The starting design was a 119-residue nanobody (VHH) modelled against the probable Fe(2+)-trafficking protein, with all three CDRs resting on a surface of helices and loops. All structures were predicted, and each effect came from comparing computed interfaces rather than from measurement.

Target sequence: MARTVQCIKLGKEAEGLDFPPYPGELGKRIFENVSKEAWAGWLKHQTMLVNENRLNLADARARQYLARQMEQHFFGGGADAAAGYVPPSA

Starting nanobody: EVQLVESGGGLVQPGGSLRLSCAASGFILFLYIMSWVRQAPGKGLEWIGRIWMFGGTDYNPSLQSLVTISRDNSKNTLYLQMNSLRAEDTATYYCARNDPTTKSGFDYWGQGTTVTVSS

Co-folded model of the target and the binder:
Amino acid sequence: MARTVQCIKLGKEAEGLDFPPYPGELGKRIFENVSKEAWAGWLKHQTMLVNENRLNLADARARQYLARQMEQHFFGGGADAAAGYVPPSA
Amino acid sequence: EVQLVESGGGLVQPGGSLRLSCAASGFILFLYIMSWVRQAPGKGLEWIGRIWMFGGTDYNPSLQSLVTISRDNSKNTLYLQMNSLRAEDTATYYCARNDPTTKSGFDYWGQGTTVTVSS
Repeated sequence: MARTVQCIKLGKEAEGLDFPPYPGELGKRIFENVSKEAWAGWLKHQTMLVNENRLNLADARARQYLARQMEQHFFGGGADAAAGYVPPSA
Repeated sequence: EVQLVESGGGLVQPGGSLRLSCAASGFILFLYIMSWVRQAPGKGLEWIGRIWMFGGTDYNPSLQSLVTISRDNSKNTLYLQMNSLRAEDTATYYCARNDPTTKSGFDYWGQGTTVTVSS
């Protein structure tokens, strides 16, 4: 009975999230296009980004950076990124 | 391991204010959606509100004028500020981590802290 999505990150149909994990339009895009499995992968990556970049999460710039990284993680492989695909650098 | 520990409950007079704390360990609190939920004696759970992973809050409309959720990254701690308390606010208050991959919406709960509003 679980809802499914065409998971943009996994490239296949998979079980979708039970509710949007982020407010606004980005949260809606994630809810519609990102599976539970892909979301779990992002959470691990997000923690790594915070630790490796020593982000101060009280700083709005750090939070904006993470929001941009989340969007790029799921959707930044779009037409522009695919056309000039380069493996992610740190 | 993930743990959530509430504190700050106790006896308070009607009209008073109280701030509850939820100390989190085993995860970075700012990266998760967190909620406060309460249960009055003999009643079901009532959702109070949440703070989104990057900031921003949503509240139960019936409570939004009475409560404020905040957090402190340096202490990895979530707060619930309650003002103008009434006898009907007597309850056990829980913090919980939201999880969009579960049907219940939550994967971890604290043990709760009890607030009693009485003269």

Numbering is sequential along each chain and follows no antibody scheme. In CDR1, Ile28, Phe30 and Leu31 covered a patch formed by target Gln46, Val50 and Leu57, while Ile33 met target Pro21. In CDR2, Trp52 lay along target Pro21, Tyr22 and Pro23, Met53 touched target Tyr22 and Trp39, and Phe54 reached toward the helix bearing target Leu66 and Ala67. CDR3 set Pro100, Thr101 and Thr102 against the target's Asp18 loop and Lys36 helix. Each trial mutated the best design so far, called the parent sequence, and was compared with it.

With p.Thr101Lys, predicted binding held about steady. Thr101 in CDR3 had rested against target Lys36 and hydrogen-bonded to it through the binder's backbone. Lysine preserved both interactions, as suits a bond that needs no particular side chain, and also reached target Trp39. The added contact brought no clear benefit, and the mutation was not kept.

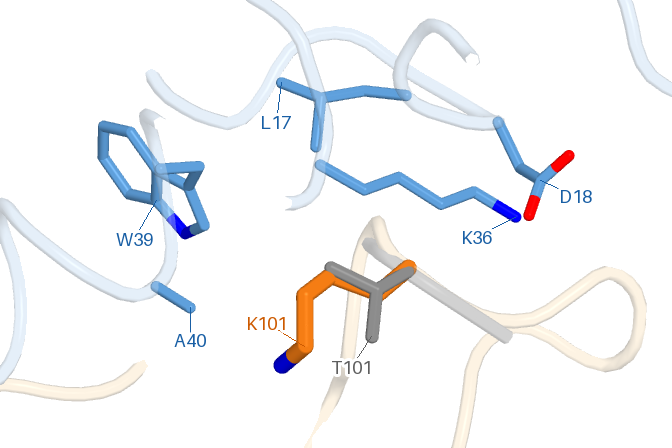
The p.Thr101Lys site, with the old side chain in gray, the new one in orange, and target residues including Lys36 and Trp39 in blue. Throughout, dashed lines are the polar contacts of just the one model drawn; the text counts only contacts that most of the models share.

When it came to p.Leu31Gly, modelled binding got worse. Leu31 in CDR1 had leaned on target Gln46, Val50 and Leu57, whereas the variant could not be placed reliably. Glycine removes the hydrophobic side chain and loosens the backbone, and either could have contributed. Leucine stayed.

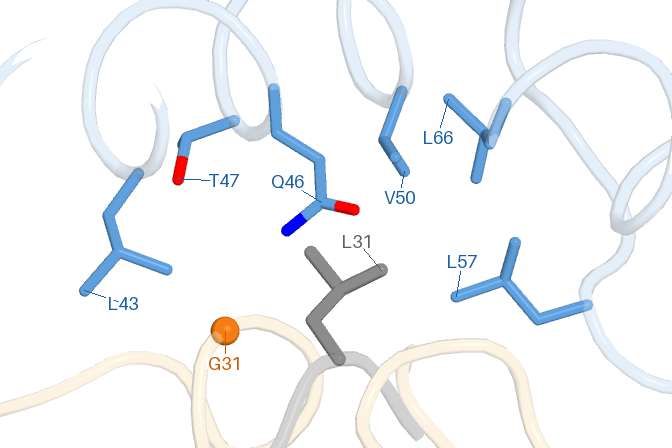
The p.Leu31Gly site beside target Gln46, Val50 and Leu57.

The mutation p.Phe54Tyr appeared to improve predicted binding greatly. Phe54 in CDR2 had contacted target Tyr22, Gln46, Leu66 and Ala67, with its backbone bonded to target Arg63. Tyrosine sat against target Tyr22, Arg63, Leu66, Ala67 and Met70, and exchanged that backbone bond for hydrogen bonds to target Trp42 and Gln46. Its hydroxyl probably satisfied polar groups within an otherwise largely hydrophobic pocket. Nearby, binder Leu31 left target Leu57 and gained a backbone hydrogen bond to target Gln46, while framework Asn73 bonded to the backbone of target Leu57. This variant became the parent sequence.

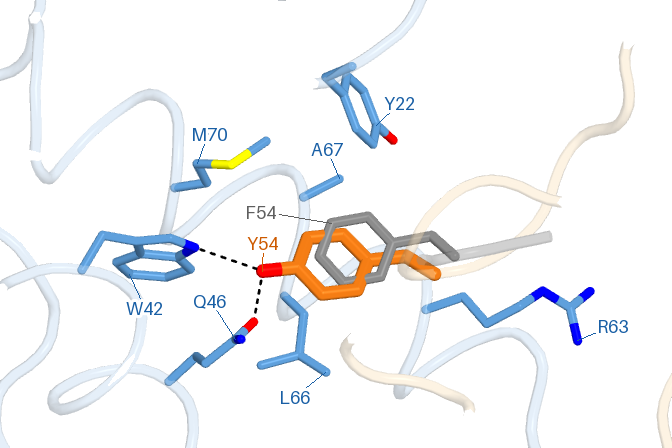
The p.Phe54Tyr site among target Tyr22, Trp42, Gln46, Leu66 and Met70.

Against the target, the p.Phe30Leu/p.Pro100Met variant was predicted to perform far worse than the parent sequence. Binder Phe30 had touched target Leu57 and Arg63. Binder Pro100 had nestled among target Leu17, Phe19, Pro21 and Trp39, sharing a main-chain hydrogen bond with target Asp18. The variant had no dependable placement and was dropped. Losing either the aromatic surface or proline's rigidity could have been responsible.

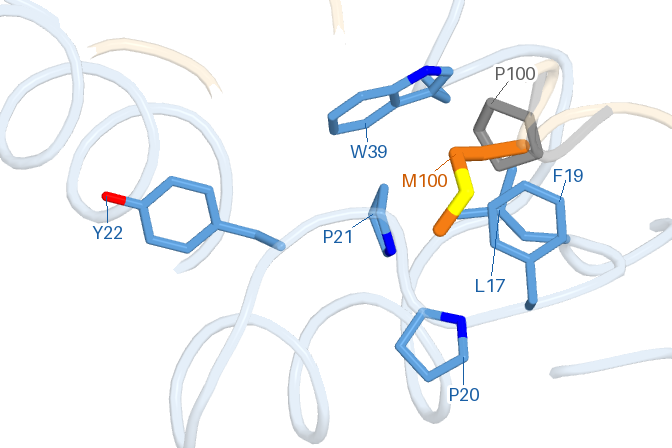
The p.Pro100Met site near target Leu17, Phe19, Pro21 and Trp39, with the variant laid onto the earlier design's pose.

The p.Phe30Tyr/p.Trp52Tyr variant's computed binding fell short of the parent sequence's. Binder Tyr30 still met target Leu57 and Arg63, binder Tyr52 still lay along target Pro21 to Pro23, and binder Leu31 regained target Leu57. These contacts did not explain the decline. A smaller ring at 52 or a poorly accommodated hydroxyl at 30 might have mattered, and neither mutation was retained.

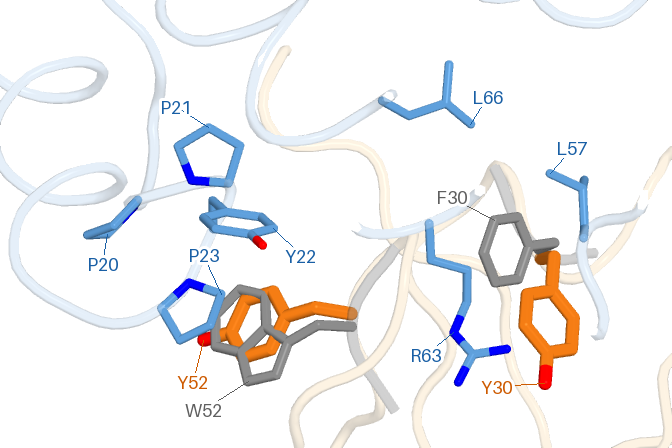
The p.Phe30Tyr/p.Trp52Tyr sites with target Pro21, Tyr22, Pro23, Leu57 and Arg63.

Should the binder carry p.Thr102Ile, the prediction was that its affinity would stay about level. Both residues bonded to target Asp18 through the CDR3 backbone, which suggested that threonine's hydroxyl mattered little here. The parent sequence was unchanged.

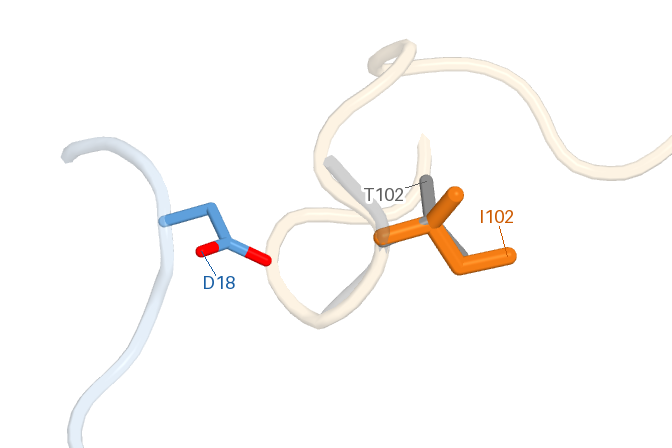
The p.Thr102Ile site next to target Asp18.

With p.Tyr54Phe/p.Thr102Ser, predicted binding weakened sharply. Binder Phe54 remained in the pocket but lost the hydrogen bonds to target Trp42 and Gln46 and the contact with target Met70. Binder Ser102 only grazed target Asp18, where threonine had made a backbone bond. Binder Leu31 traded its bond to target Gln46 for contact with target Leu57, from which framework Asn73 came away. Losing the tyrosine hydroxyl was a plausible cause, although this trial alone could not separate the mutations. Both were discarded.

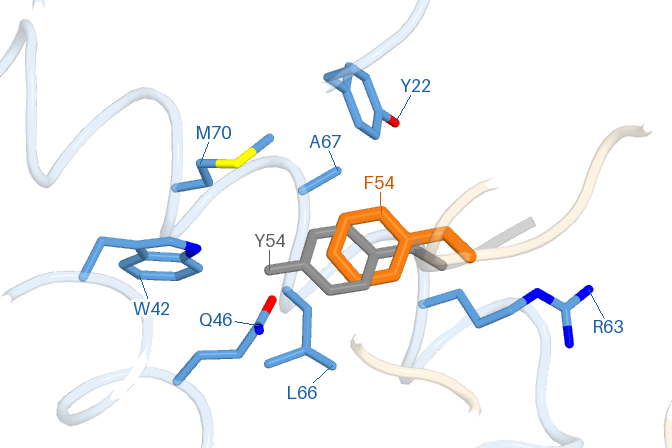
The p.Tyr54Phe site with target Trp42, Gln46 and Met70.

As for p.Tyr54Arg/p.Thr101Ile, modelled binding got much worse. No trustworthy arrangement emerged to show what became of binder Tyr54's pocket contacts or binder Thr101's hold on target Lys36. A flexible cation may have suited the hydrophobic pocket beside target Arg63 poorly, but the isoleucine could also have contributed. The pair was set aside.

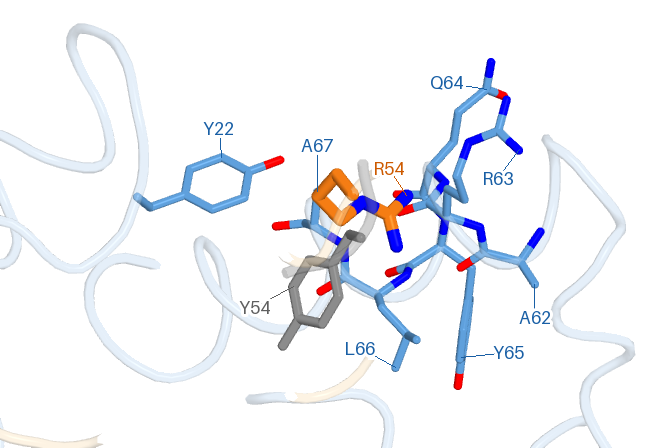
The p.Tyr54Arg site near target Tyr22, Arg63 and Leu66, with the variant superimposed on the earlier design's pose.

The pair p.Trp52Met/p.Asn98Val appeared to impair predicted binding severely. Binder Trp52 had covered target Pro21, Tyr22 and Pro23, while Asn98 in CDR3 had only brushed target Phe19. The variant's position on the target was uncertain. Broad aromatic faces stack well on proline rings, and methionine may have been a poor substitute, though its effect was not isolated. Neither mutation was carried forward.

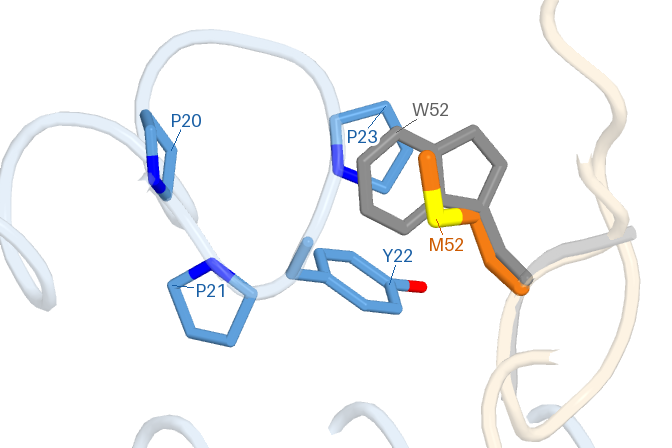
The p.Trp52Met site along target Pro20, Pro21, Tyr22 and Pro23.

Against the target, the p.Phe30Leu/p.Tyr54Phe variant performed far worse in the modelling than the parent sequence. It lacked both the CDR1 ring that had met target Leu57 and Arg63 and the CDR2 hydroxyl that had bonded to target Trp42 and Gln46. No convincing complex formed, so the loss could not be apportioned, and the parent sequence stood.

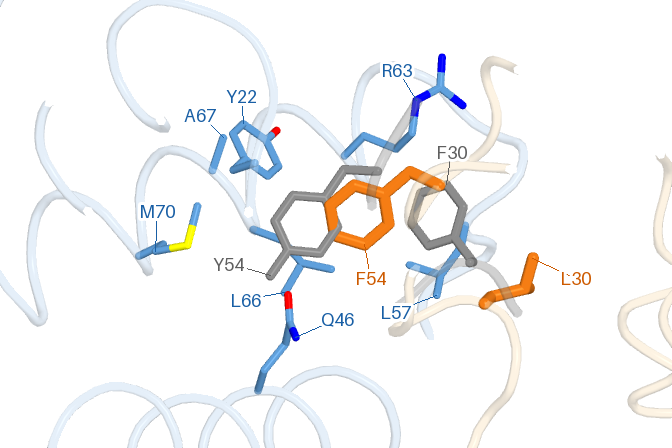
The p.Phe30Leu/p.Tyr54Phe sites with target Gln46, Leu57, Arg63 and Leu66.

The p.Thr102Ser variant's predicted binding roughly paralleled that of the parent sequence. Serine gave up the backbone bond to target Asp18 and made only glancing contact with it and with target Phe19. That tolerance pointed to p.Tyr54Phe as the main liability in the earlier p.Tyr54Phe/p.Thr102Ser pair. Threonine was retained.

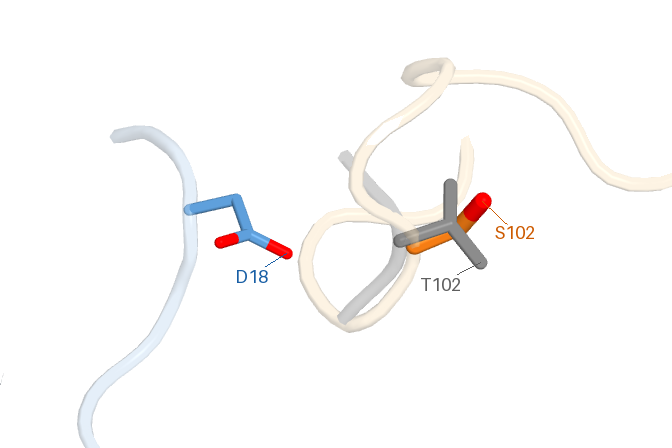
The p.Thr102Ser site beside target Asp18.

Were the binder to carry p.Asn98Leu, its affinity was expected to fall. Leucine settled against target Phe19, which asparagine had hardly reached, and binder Tyr54 gained a backbone bond to target Arg63. However, framework Asn73 lost its bond to target Leu57. The new CDR3 packing may have shifted the binder at a cost elsewhere, and it was not adopted.

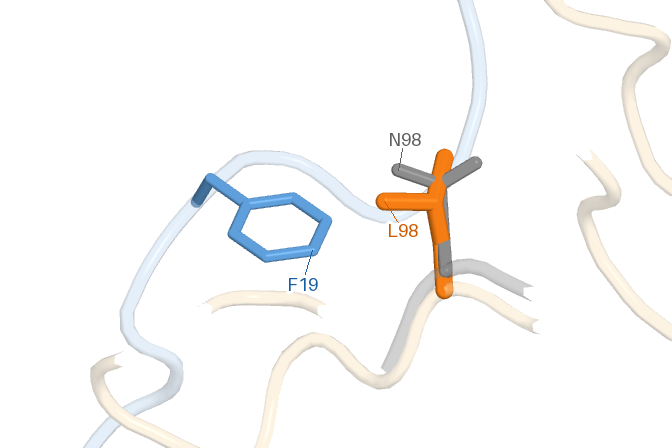
The p.Asn98Leu site next to target Phe19.

With p.Tyr54Ile, computed binding weakened. Isoleucine touched only target Tyr22 and Pro23, abandoning tyrosine's helical contacts and hydrogen bonds. Binder Met53 lost target Trp39, binder Leu31 and Asn73 lost their hydrogen bonds, and binder Arg71 came close to the like-charged target Arg63. The short, branched side chain seemed unable to span the pocket, and tyrosine stayed.

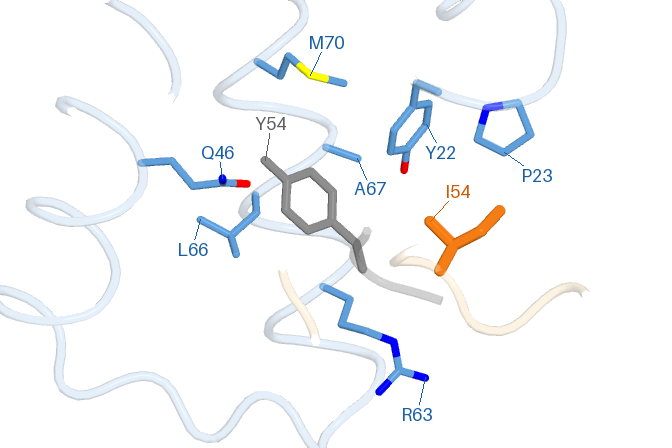
The p.Tyr54Ile site with target Tyr22, Pro23, Gln46 and Arg63.

When it came to p.Phe30Gln, predicted binding got far worse. Glutamine kept contact with target Leu57 and bonded to its backbone, but no longer reached target Arg63. Although binder Asn98 gained packing against target Phe19, the bonds from binder Leu31 to target Gln46 and from binder Tyr54 to target Trp42 disappeared. The phenyl ring, which was retained, probably helped seat the surrounding interface in a way one new hydrogen bond could not.

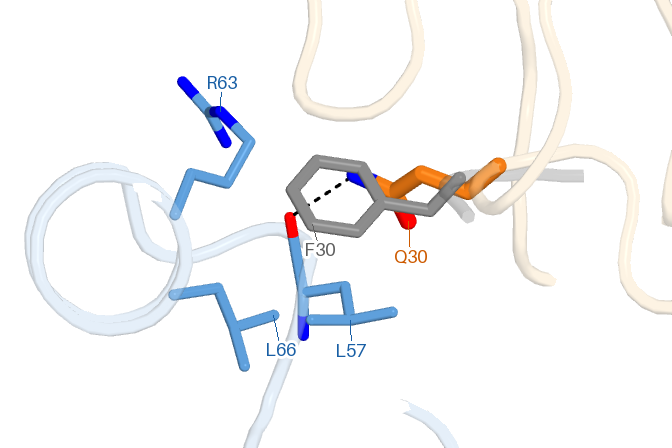
The p.Phe30Gln site beside target Leu57, Arg63 and Leu66.

The pair p.Tyr32Arg/p.Lys103Arg appeared to improve modelled binding. In CDR1, Tyr32 had made no consistent target contact, and arginine just skimmed target Leu43. In CDR3, Lys103 had scarcely met target Asp18, whereas Arg103 bonded to it through the binder's backbone, and binder Thr102 lost its own bond there. This small rearrangement did not clearly explain the gain, and neither arginine could be credited alone. Both entered the parent sequence.

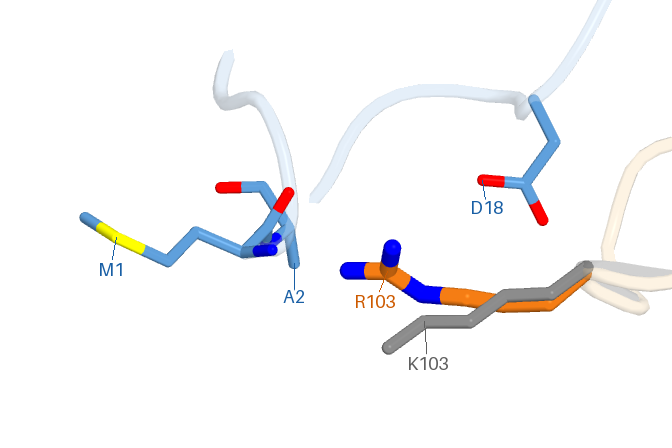
The p.Lys103Arg site with target Met1, Ala2 and Asp18.

Against the target, the p.Thr101Tyr variant was predicted to perform much worse than the new parent sequence. Tyrosine preserved threonine's interactions with target Lys36 and added target Ala40, but binder Pro100 lost contact with target Trp39. Since flexible lysine had been tolerated here in the starting design, the rigid ring may have levered CDR3 out of position. The mutation was dropped.

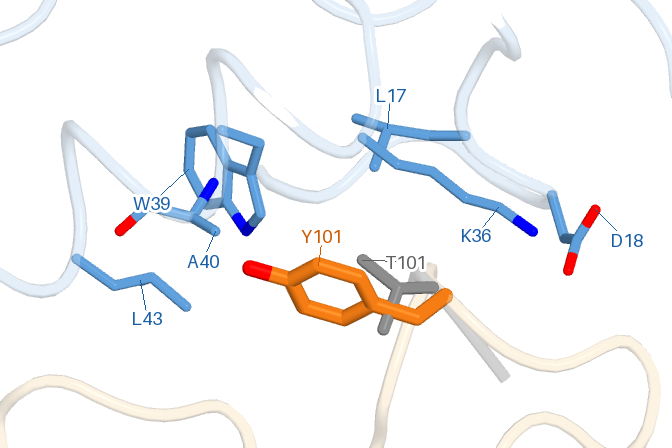
The p.Thr101Tyr site near target Lys36, Trp39 and Ala40.

The p.Phe30Val/p.Met53Tyr variant's computed binding fell far below that of the parent sequence. In that parent, binder Phe30 contacted target Leu57, Arg63 and Leu66, and binder Met53 fitted against target Tyr22 and Trp39. The variant could not be positioned with confidence and was not kept. Valine may have left a gap, or tyrosine may have crowded its aromatic neighbours.

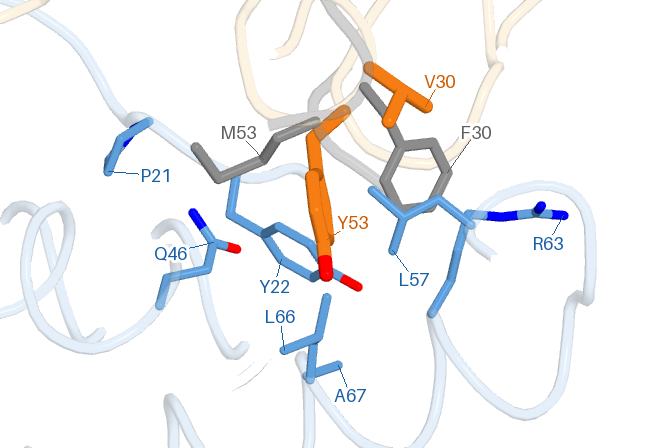
The p.Phe30Val/p.Met53Tyr sites with target Tyr22, Leu57, Arg63 and Leu66.

The best design overall carried p.Tyr32Arg/p.Phe54Tyr/p.Lys103Arg. It was predicted to bind far better than the starting nanobody, with moderate confidence in its modelled interface.

Final nanobody: EVQLVESGGGLVQPGGSLRLSCAASGFILFLRIMSWVRQAPGKGLEWIGRIWMYGGTDYNPSLQSLVTISRDNSKNTLYLQMNSLRAEDTATYYCARNDPTTRSGFDYWGQGTTVTVSS

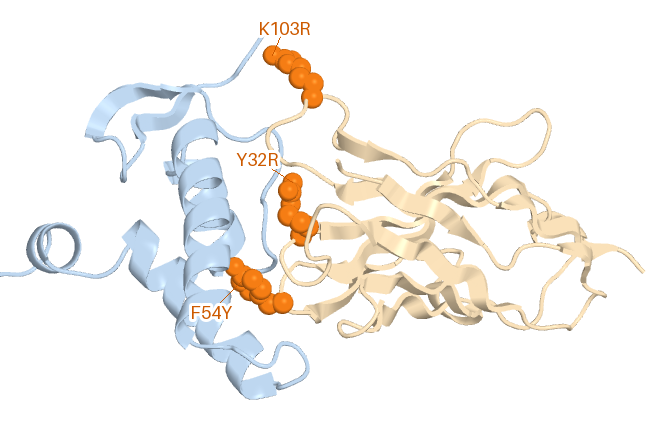
The whole final complex, with the target in pale blue, the binder in pale orange and the side chains of p.Tyr32Arg/p.Phe54Tyr/p.Lys103Arg as orange spheres.

Above all, the predictions favored tyrosine at binder position 54, with its ring among target Tyr22, Leu66, Ala67 and Met70 and its hydroxyl within reach of target Trp42 and Gln46. They also favored phenylalanine at binder position 30, against target Leu57 and Arg63, and leucine at 31, against target Gln46 and Val50. Binder Trp52, Met53 and Pro100 supplied hydrophobic cover for the target's proline-rich loop and Trp39 and looked worth preserving, although each was changed only in a pair. The arginines at binder positions 32 and 103 were likewise supported only together.

CDR3 hydrogen-bonded to target Asp18 and Lys36 through its backbone, and some side-chain freedom remained: lysine was tolerated at binder position 101, and isoleucine or serine at 102. The predictions argued against removing the binder's hydroxyl or ring at 54, placing glutamine at 30 or glycine at 31, and introducing leucine at 98 or tyrosine at 101, where a new local contact came with a loss elsewhere.